# Nanobody mutations against a U2 small nuclear ribonucleoprotein B-like protein

The binder covered one face of a helix on the target, a U2 small nuclear ribonucleoprotein B-like protein from Bilateria, along with a neighbouring strand and the adjoining loops. This surface mixed hydrophobic side chains with polar ones and offered an exposed edge of backbone. The binder was a 117-residue nanobody (VHH). All structures and binding outcomes described here came from computation, and none was measured.

Target sequence: MKGTYVERPKLPRSDEPKKKKKEKRMIPTNAVNAAGIPHSALAEQPPNNILFLTNLPPETTAPMVQVLFTQFSGFKEARLVPGRHDIAFVEFETEYQAGMAKDSLQGFKISPTNSIKITYAKK

Starting binder: QVQLQESGGGLVQPGGSLRLSCAASGSISSANGMGWYRQAPGKQREPVAISSRKFPTEYAEPVKGRFTISRDNAQNKVYLQMNSLKPEDTAVYYCWLLFISRREASWGQGTQVTVSS

Residues are numbered sequentially along each chain, without an antibody numbering scheme. Every mutation was in the binder, and each mutant was built on the running best and compared with it.

## Ile100Tyr

Binder Ile100, in CDR3, rested against Leu68 and Gln71 of the target helix. Following Ile100Tyr, the complex was predicted to be about as stable as before, so the mutation was not kept. The pose shifted, and tyrosine retained both contacts while hydrogen bonding to the backbone of target Val67 and Leu68. The site apparently had room for a ring, but the added bonds brought no net gain.

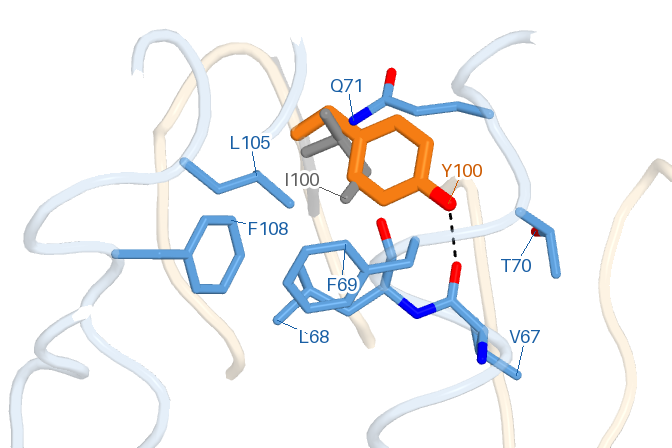
Ile100Tyr near target Val67, Leu68 and Gln71, with the old side chain gray, the new one orange and target residues blue. Only one of the repeated predictions is pictured each time, with dashes for its possible hydrogen bonds; the text goes by what most predictions agree on, which may be fewer bonds.

## Ile100Asp

Aspartate next replaced the same isoleucine beside target Leu68 and Gln71. With Ile100Asp in place, the binder was expected to bind far more loosely, and the mutant was dropped. It could not be placed reliably on the target. A short, charged side chain was probably costly to bury where isoleucine and tyrosine had both offered a hydrophobic surface.

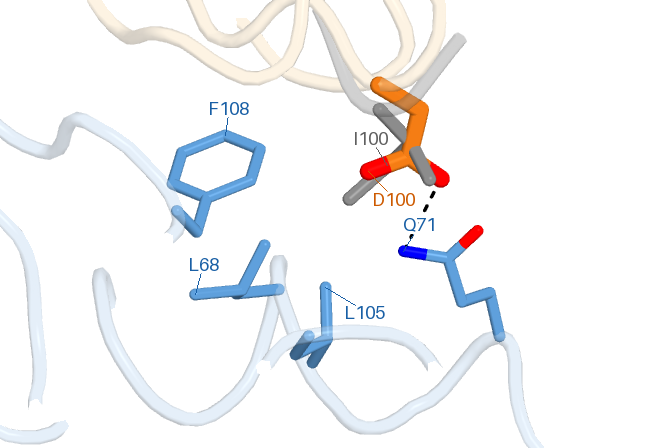
Ile100Asp with target Leu68, Gln71, Leu105 and Phe108.

## Glu104Trp

Binder Glu104, in CDR3, only grazed target Phe108 and Lys109. In a word, the prediction for Glu104Trp was worse, and glutamate stayed. Tryptophan lay against target Lys109, but the pose moved: binder Lys54 traded target Thr70 for Gln71, and binder Phe55 lost target Gln66. That rearrangement, or the loss of a negative charge near the lysine, may have outweighed the new contact.

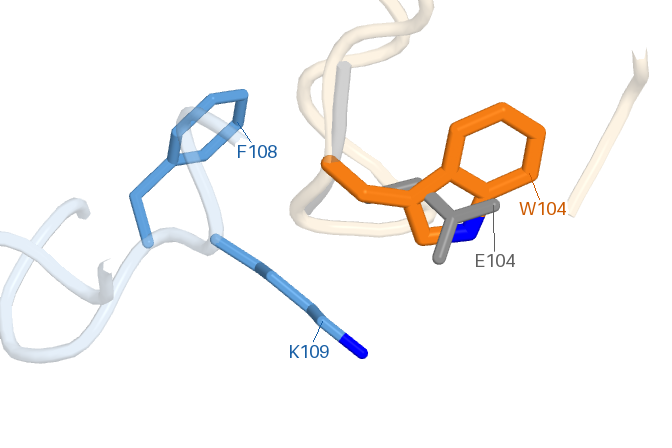
Glu104Trp beside target Phe108 and Lys109.

## Arg53Ile + Ala105Tyr

Binder Arg53, in CDR2, had no lasting target contact, while Ala105, in CDR3, paired its backbone with target Lys109 and touched Ile110. The sequence containing Arg53Ile + Ala105Tyr was predicted to bind far more loosely and was set aside. No dependable pose emerged. Tyrosine may have crowded the backbone pairing, although neither mutation was tested alone.

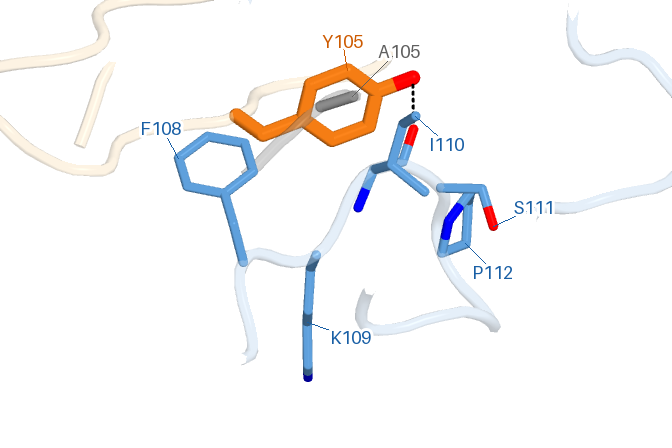
Ala105Tyr by target Phe108, Lys109 and Ile110.

## Ser30Leu

Binder Ser30, in CDR1, made no consistent contact with the target. The Ser30Leu mutant was computed to bind about as well and was not retained. Although the pose shifted, leucine found no partner either, so its extra hydrophobic surface presumably went unused.

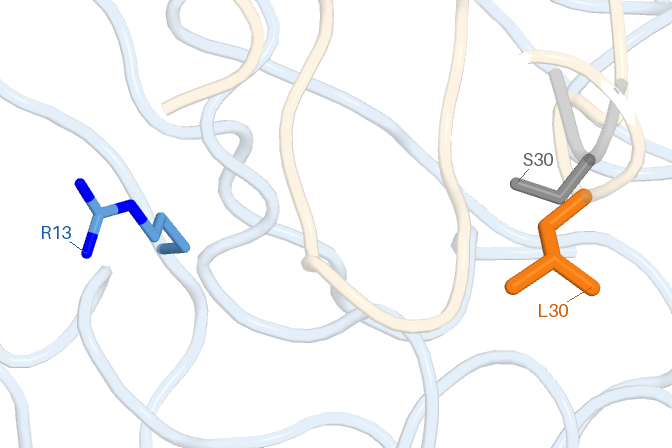
Ser30Leu with target Arg13.

## Ser101Arg

Binder Ser101, in CDR3, also lacked a steady partner. Following Ser101Arg, the modelled complex was about equally stable, and the running best stood. The pose moved somewhat, but even the long arginine gained no regular contact, suggesting that this position faced solvent.

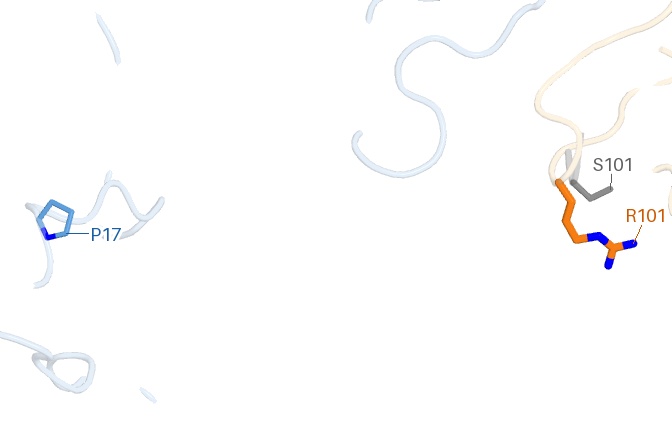
Ser101Arg with target Pro17.

## Arg53Val

Binder Arg53, which had no regular target contact, was now changed by itself. With Arg53Val in place, predicted binding was much as before, and arginine stayed. Valine did not engage the target, though binder Lys54 reached target Gln71 in a shifted pose. Tolerance of a branched hydrophobic residue here hinted that Ala105Tyr had been the trouble in the earlier pair.

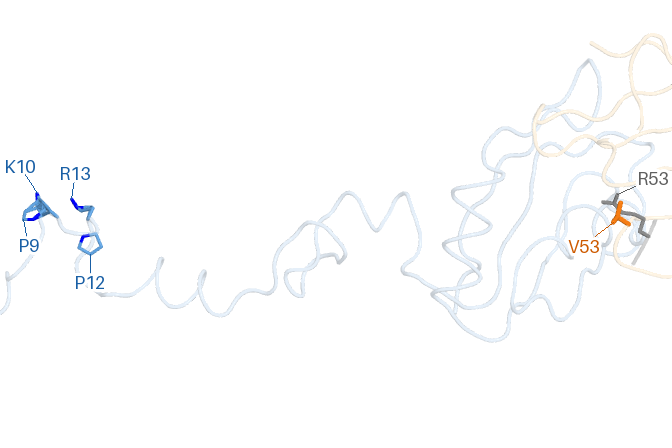
Arg53Val with target Pro9, Lys10, Pro12 and Arg13.

## Leu98Arg

Binder Leu98, in CDR3, sat against target Val67, Leu68 and Phe108, between helix and strand. The predicted verdict on Leu98Arg was far worse, and it was discarded. The mutant had no trustworthy pose, probably because this hydrophobic patch offered nothing to offset a buried positive charge.

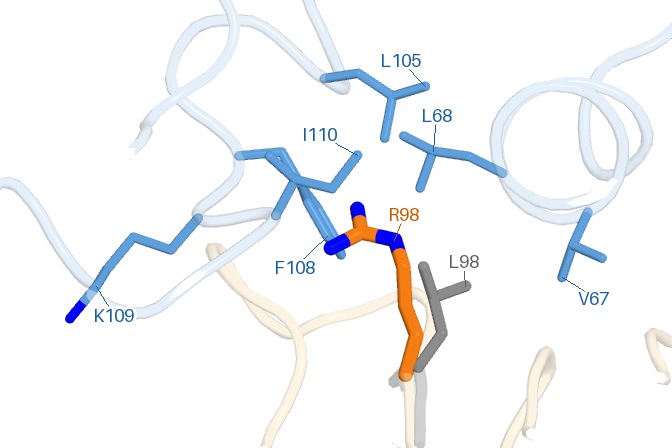
Leu98Arg laid onto the earlier design's pose, with target Val67, Leu68 and Phe108.

## Arg103His

Binder Arg103, in CDR3, hydrogen bonded to the backbone of target Ser104 and Gln106, touched Phe108 and paired its own backbone with Lys109. The sequence containing Arg103His was predicted to bind more tightly and became the running best. Histidine preserved all these interactions and added target Gly107, while binder Lys54 gained target Gln71. The compact ring may have fitted this stretch more closely while still supplying hydrogen bonds.

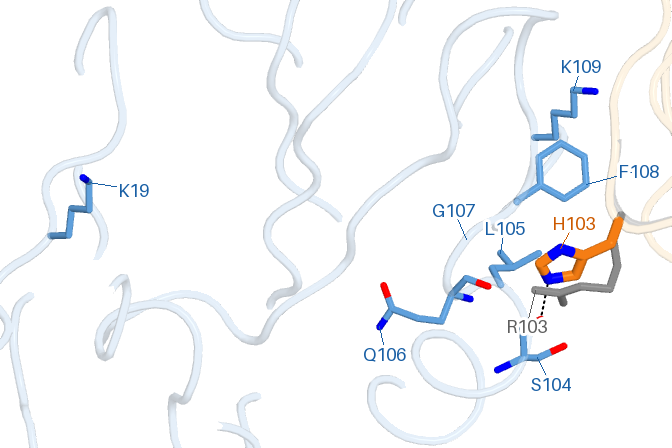
Arg103His with target Ser104, Gln106, Gly107, Phe108 and Lys109.

## Phe55Gln + Leu98Phe

Binder Phe55, in CDR2, lay on target Gln66 and Val67, and Leu98 now touched target Leu68 and Phe108. The Phe55Gln + Leu98Phe mutant bound better in the model, and both mutations were carried forward.

Gln55 hydrogen bonded to target Thr70, and Phe98 spanned target Val67, Leu68, Gln71 and Phe108. Binder Ala105 also reached target Phe108, while binder Asn32 lost its hydrogen bond to target Gln71. Fuller coverage of the hydrophobic patch and a polar partner for threonine were both plausible benefits, but their shares could not be separated.

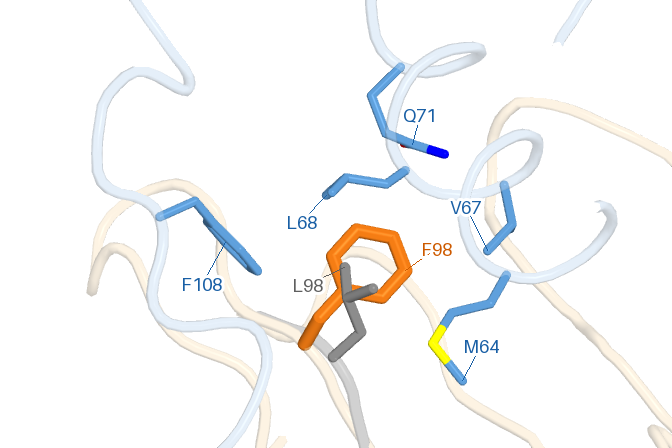
Leu98Phe among target Met64, Val67, Leu68, Gln71 and Phe108.

## Gln55Tyr

Binder Gln55 held a hydrogen bond to target Thr70. Following Gln55Tyr, the complex was predicted to be far less stable, so glutamine remained. Tyrosine leaned on target Gln66 and Thr70 and bonded to Gln66 instead. Binder Lys54 lost target Gln71, and binder Trp96 lost target Val67, suggesting that the bulky ring unsettled the fit along the helix.

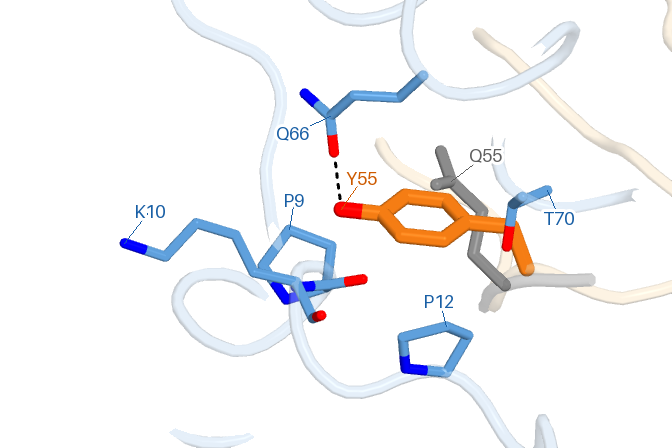
Gln55Tyr near target Gln66 and Thr70, with the old binder laid onto the new pose.

## Ile100Leu

In the running best, binder Ile100 touched target Gln71 and Phe72. With Ile100Leu in place, the binder was expected to bind more tightly, and this became the new running best. Leucine had the same partners, and binder His103 lost its bond to the backbone of target Ser104, so the contacts did not explain the gain. Leucine's different branching may simply have fitted better.

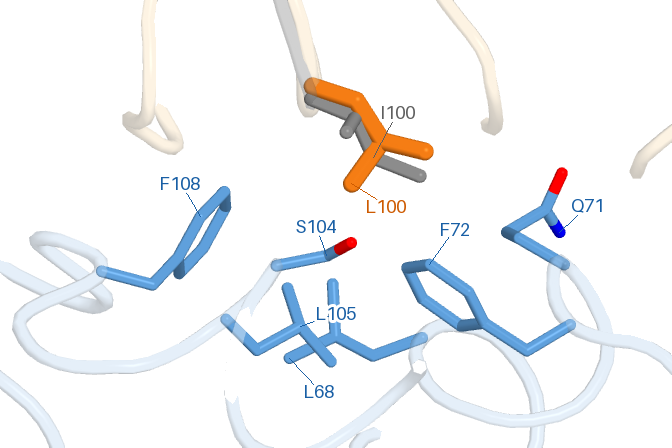
Ile100Leu with target Leu68, Gln71, Phe72 and Phe108.

## Ser51Gln + His103Trp

Binder Ser51, in CDR2, brushed target Val67. Binder His103 touched target Leu105 and Phe108 and hydrogen bonded to the backbone of Gln106, Phe108 and Lys109. In short, Ser51Gln + His103Trp was predicted to be far worse, and neither was kept.

The binder took a different pose. Gln51 had no steady partner, while Trp103 bonded to target Thr60 and lay among Pro57, Met64, Val65, Leu68 and Ile110. Losing the strand pairing at position 103 probably mattered, though either mutation could have caused the move.

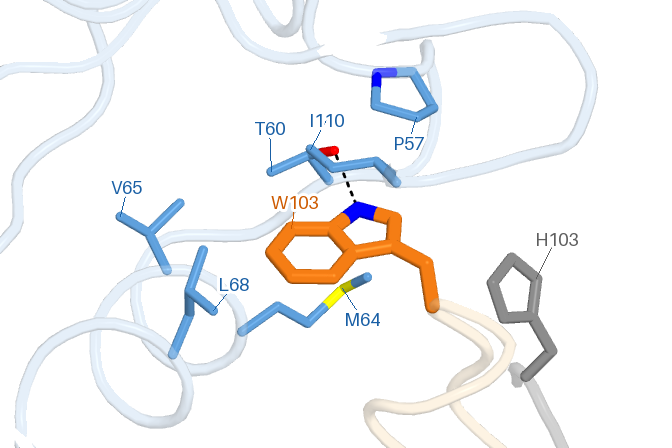
His103Trp with target Thr60, Met64, Leu68 and Ile110, the old binder laid onto the new pose.

## Phe98Ser

Binder Phe98 covered target Val67, Leu68, Gln71 and Phe108. The sequence containing Phe98Ser was computed to bind more loosely and was dropped. Serine scarcely reached the patch, and the surrounding contacts rearranged, with binder Ser52 losing its bond to target Gln71. As with arginine earlier, a polar side chain seemed a poor substitute for hydrophobic bulk here.

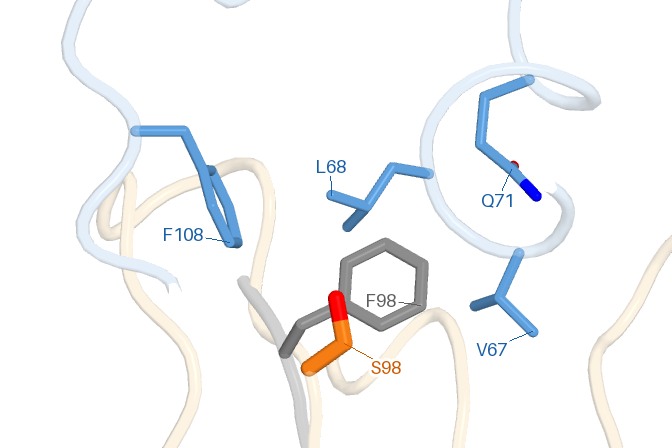
Phe98Ser with target Val67, Leu68, Gln71 and Phe108.

## Phe99Asn

Binder Phe99, in CDR3, made only glancing contact with target Phe108. The Phe99Asn mutant was predicted to bind far worse and was not retained. Asparagine was just as marginal to the interface, yet binder Gln55 lost target Val67 and Thr70, and binder Glu58 lost its bond to target Gln66. These distant effects suggested that Phe99 supported the binder's own structure.

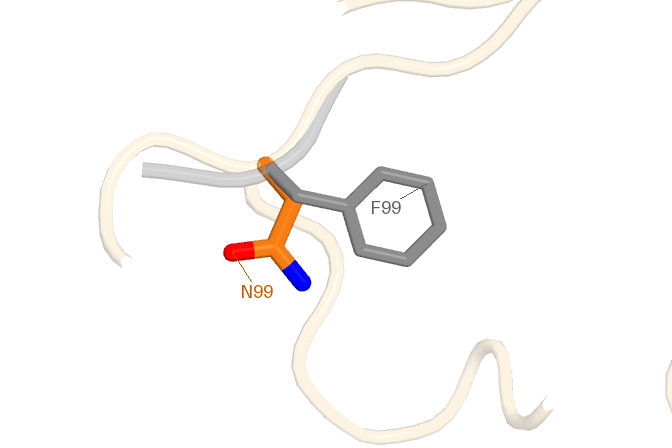
Phe99Asn with the old binder laid onto the new pose and no target residue close enough to draw.

## Ser52Asn

Binder Ser52, in CDR2, hydrogen bonded to target Gln71. Following Ser52Asn, the modelled complex was far less stable, so serine stayed. Asparagine rested on target Val67 without making that bond, and binder Gln55 moved its packing from target Val67 to Thr70. The larger amide apparently could not reproduce the geometry of the small hydroxyl.

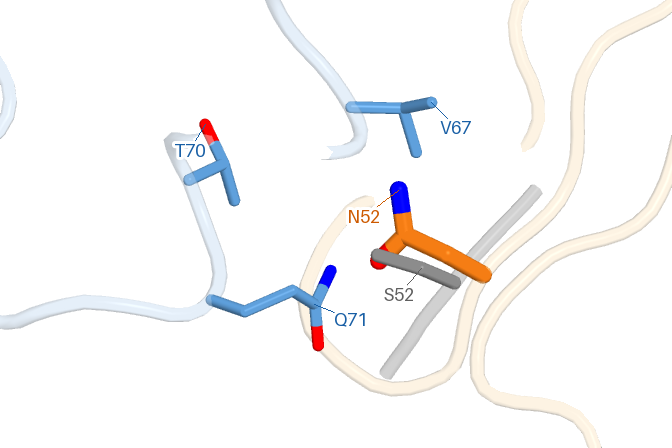
Ser52Asn beside target Val67, Thr70 and Gln71.

## His103Lys

Binder His103 lay against target Leu105 and Phe108, with bonds to the backbone of Gln106, Phe108 and Lys109. With His103Lys in place, predicted binding was about unchanged, and histidine was retained. Lysine kept the bonds to target Gln106 and Lys109 and the packing against Phe108, while binder Pro47 gained target Pro63. A ring was evidently not essential, so histidine's earlier edge over arginine may have reflected finer details of fit.

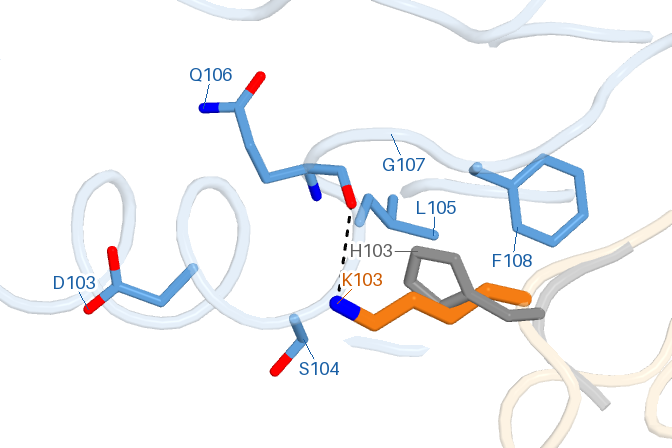
His103Lys with target Leu105, Gln106, Gly107 and Phe108.

## Phe99Leu

Leucine next replaced binder Phe99, which only skimmed target Phe108. The predicted verdict on Phe99Leu was far worse, and it was discarded. Leucine hardly met the target either. Despite some new packing elsewhere, binder Tyr37 and Ser52 lost their bonds to target Thr61 and Gln71, and binder Ile50 lost target Val67. Hydrophobicity alone seemed insufficient, perhaps because the aromatic ring braced CDR3.

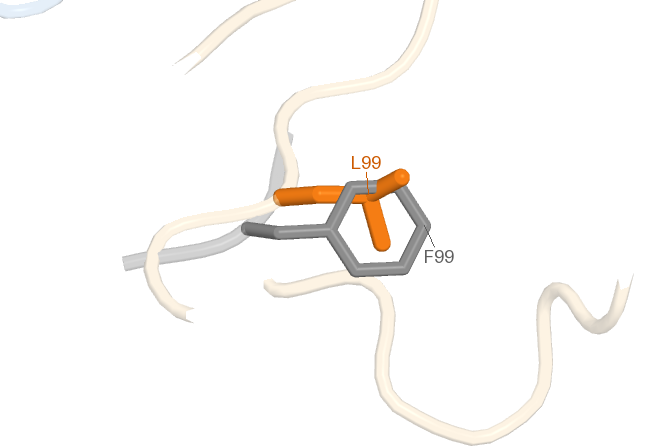
Phe99Leu, with no target residue close enough to draw.

## Ile50Thr

Binder Ile50, in CDR2, lay against target Pro63 and Val67. The sequence containing Ile50Thr was predicted to bind more loosely and was not kept. Threonine held neither contact, and binder Tyr37 lost its bond to target Thr61. The smaller, more polar side chain probably left this part of the helix poorly covered.

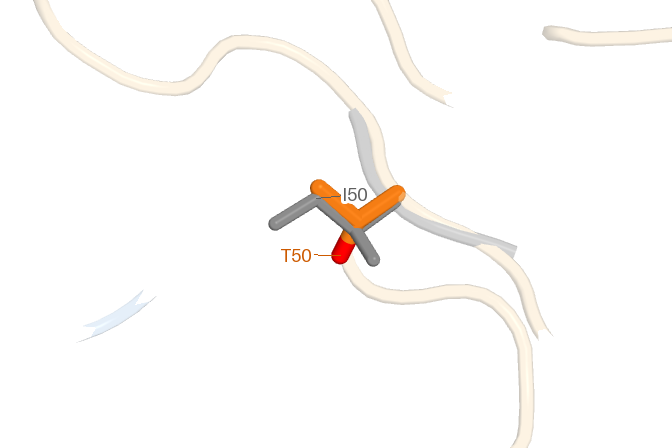
Ile50Thr with the old binder laid onto the new pose and no target residue close enough to draw.

## The final design

The best design overall carried Phe55Gln + Leu98Phe + Ile100Leu + Arg103His. It was predicted to bind far better than the starting nanobody, with a confidently modelled interface.

Final binder: QVQLQESGGGLVQPGGSLRLSCAASGSISSANGMGWYRQAPGKQREPVAISSRKQPTEYAEPVKGRFTISRDNAQNKVYLQMNSLKPEDTAVYYCWLFFLSRHEASWGQGTQVTVSS

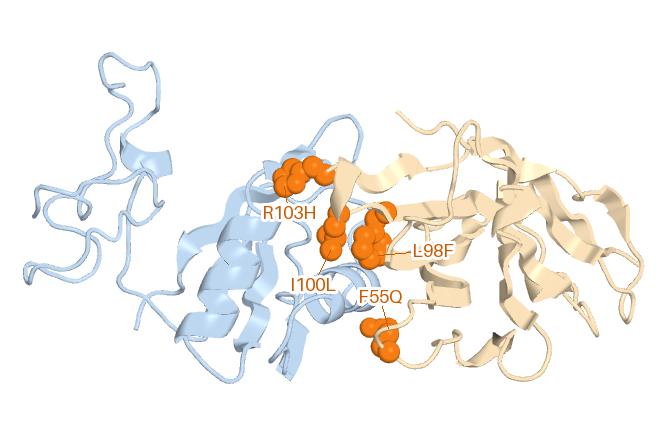
The whole final complex, with the target pale blue, the binder pale orange and side chains that differ from the start as orange spheres.

## What this target wants from a binder

The predictions favored hydrophobic cover for the helix and the neighbouring strand. Binder Phe98 spanned target Val67, Leu68 and Phe108, Leu100 met target Gln71 and Phe72, and Ile50 covered target Pro63 and Val67. Binder Tyr37, Trp96 and Trp107, which were never varied, surrounded target Met64.

Around this core, the models favored well-placed hydrogen bonds: binder Ser52 to target Gln71, and binder Gln55 to target Thr70. Binder positions 103 and 105 paired with the backbone of target Lys109, with histidine or lysine suiting 103 and a small alanine retained at 105. Phenylalanine was preferred at binder position 99 despite its minimal target contact.

The predictions argued against charge at binder positions 98 and 100, small polar residues at 50 and 98, asparagine at 52, tyrosine at 55 and tryptophan at 104. Large aromatics at 103 and 105 were also suspect, though tested only alongside other mutations. Single substitutions at 30, 53 and 101, which had no steady target contact, brought no predicted gain.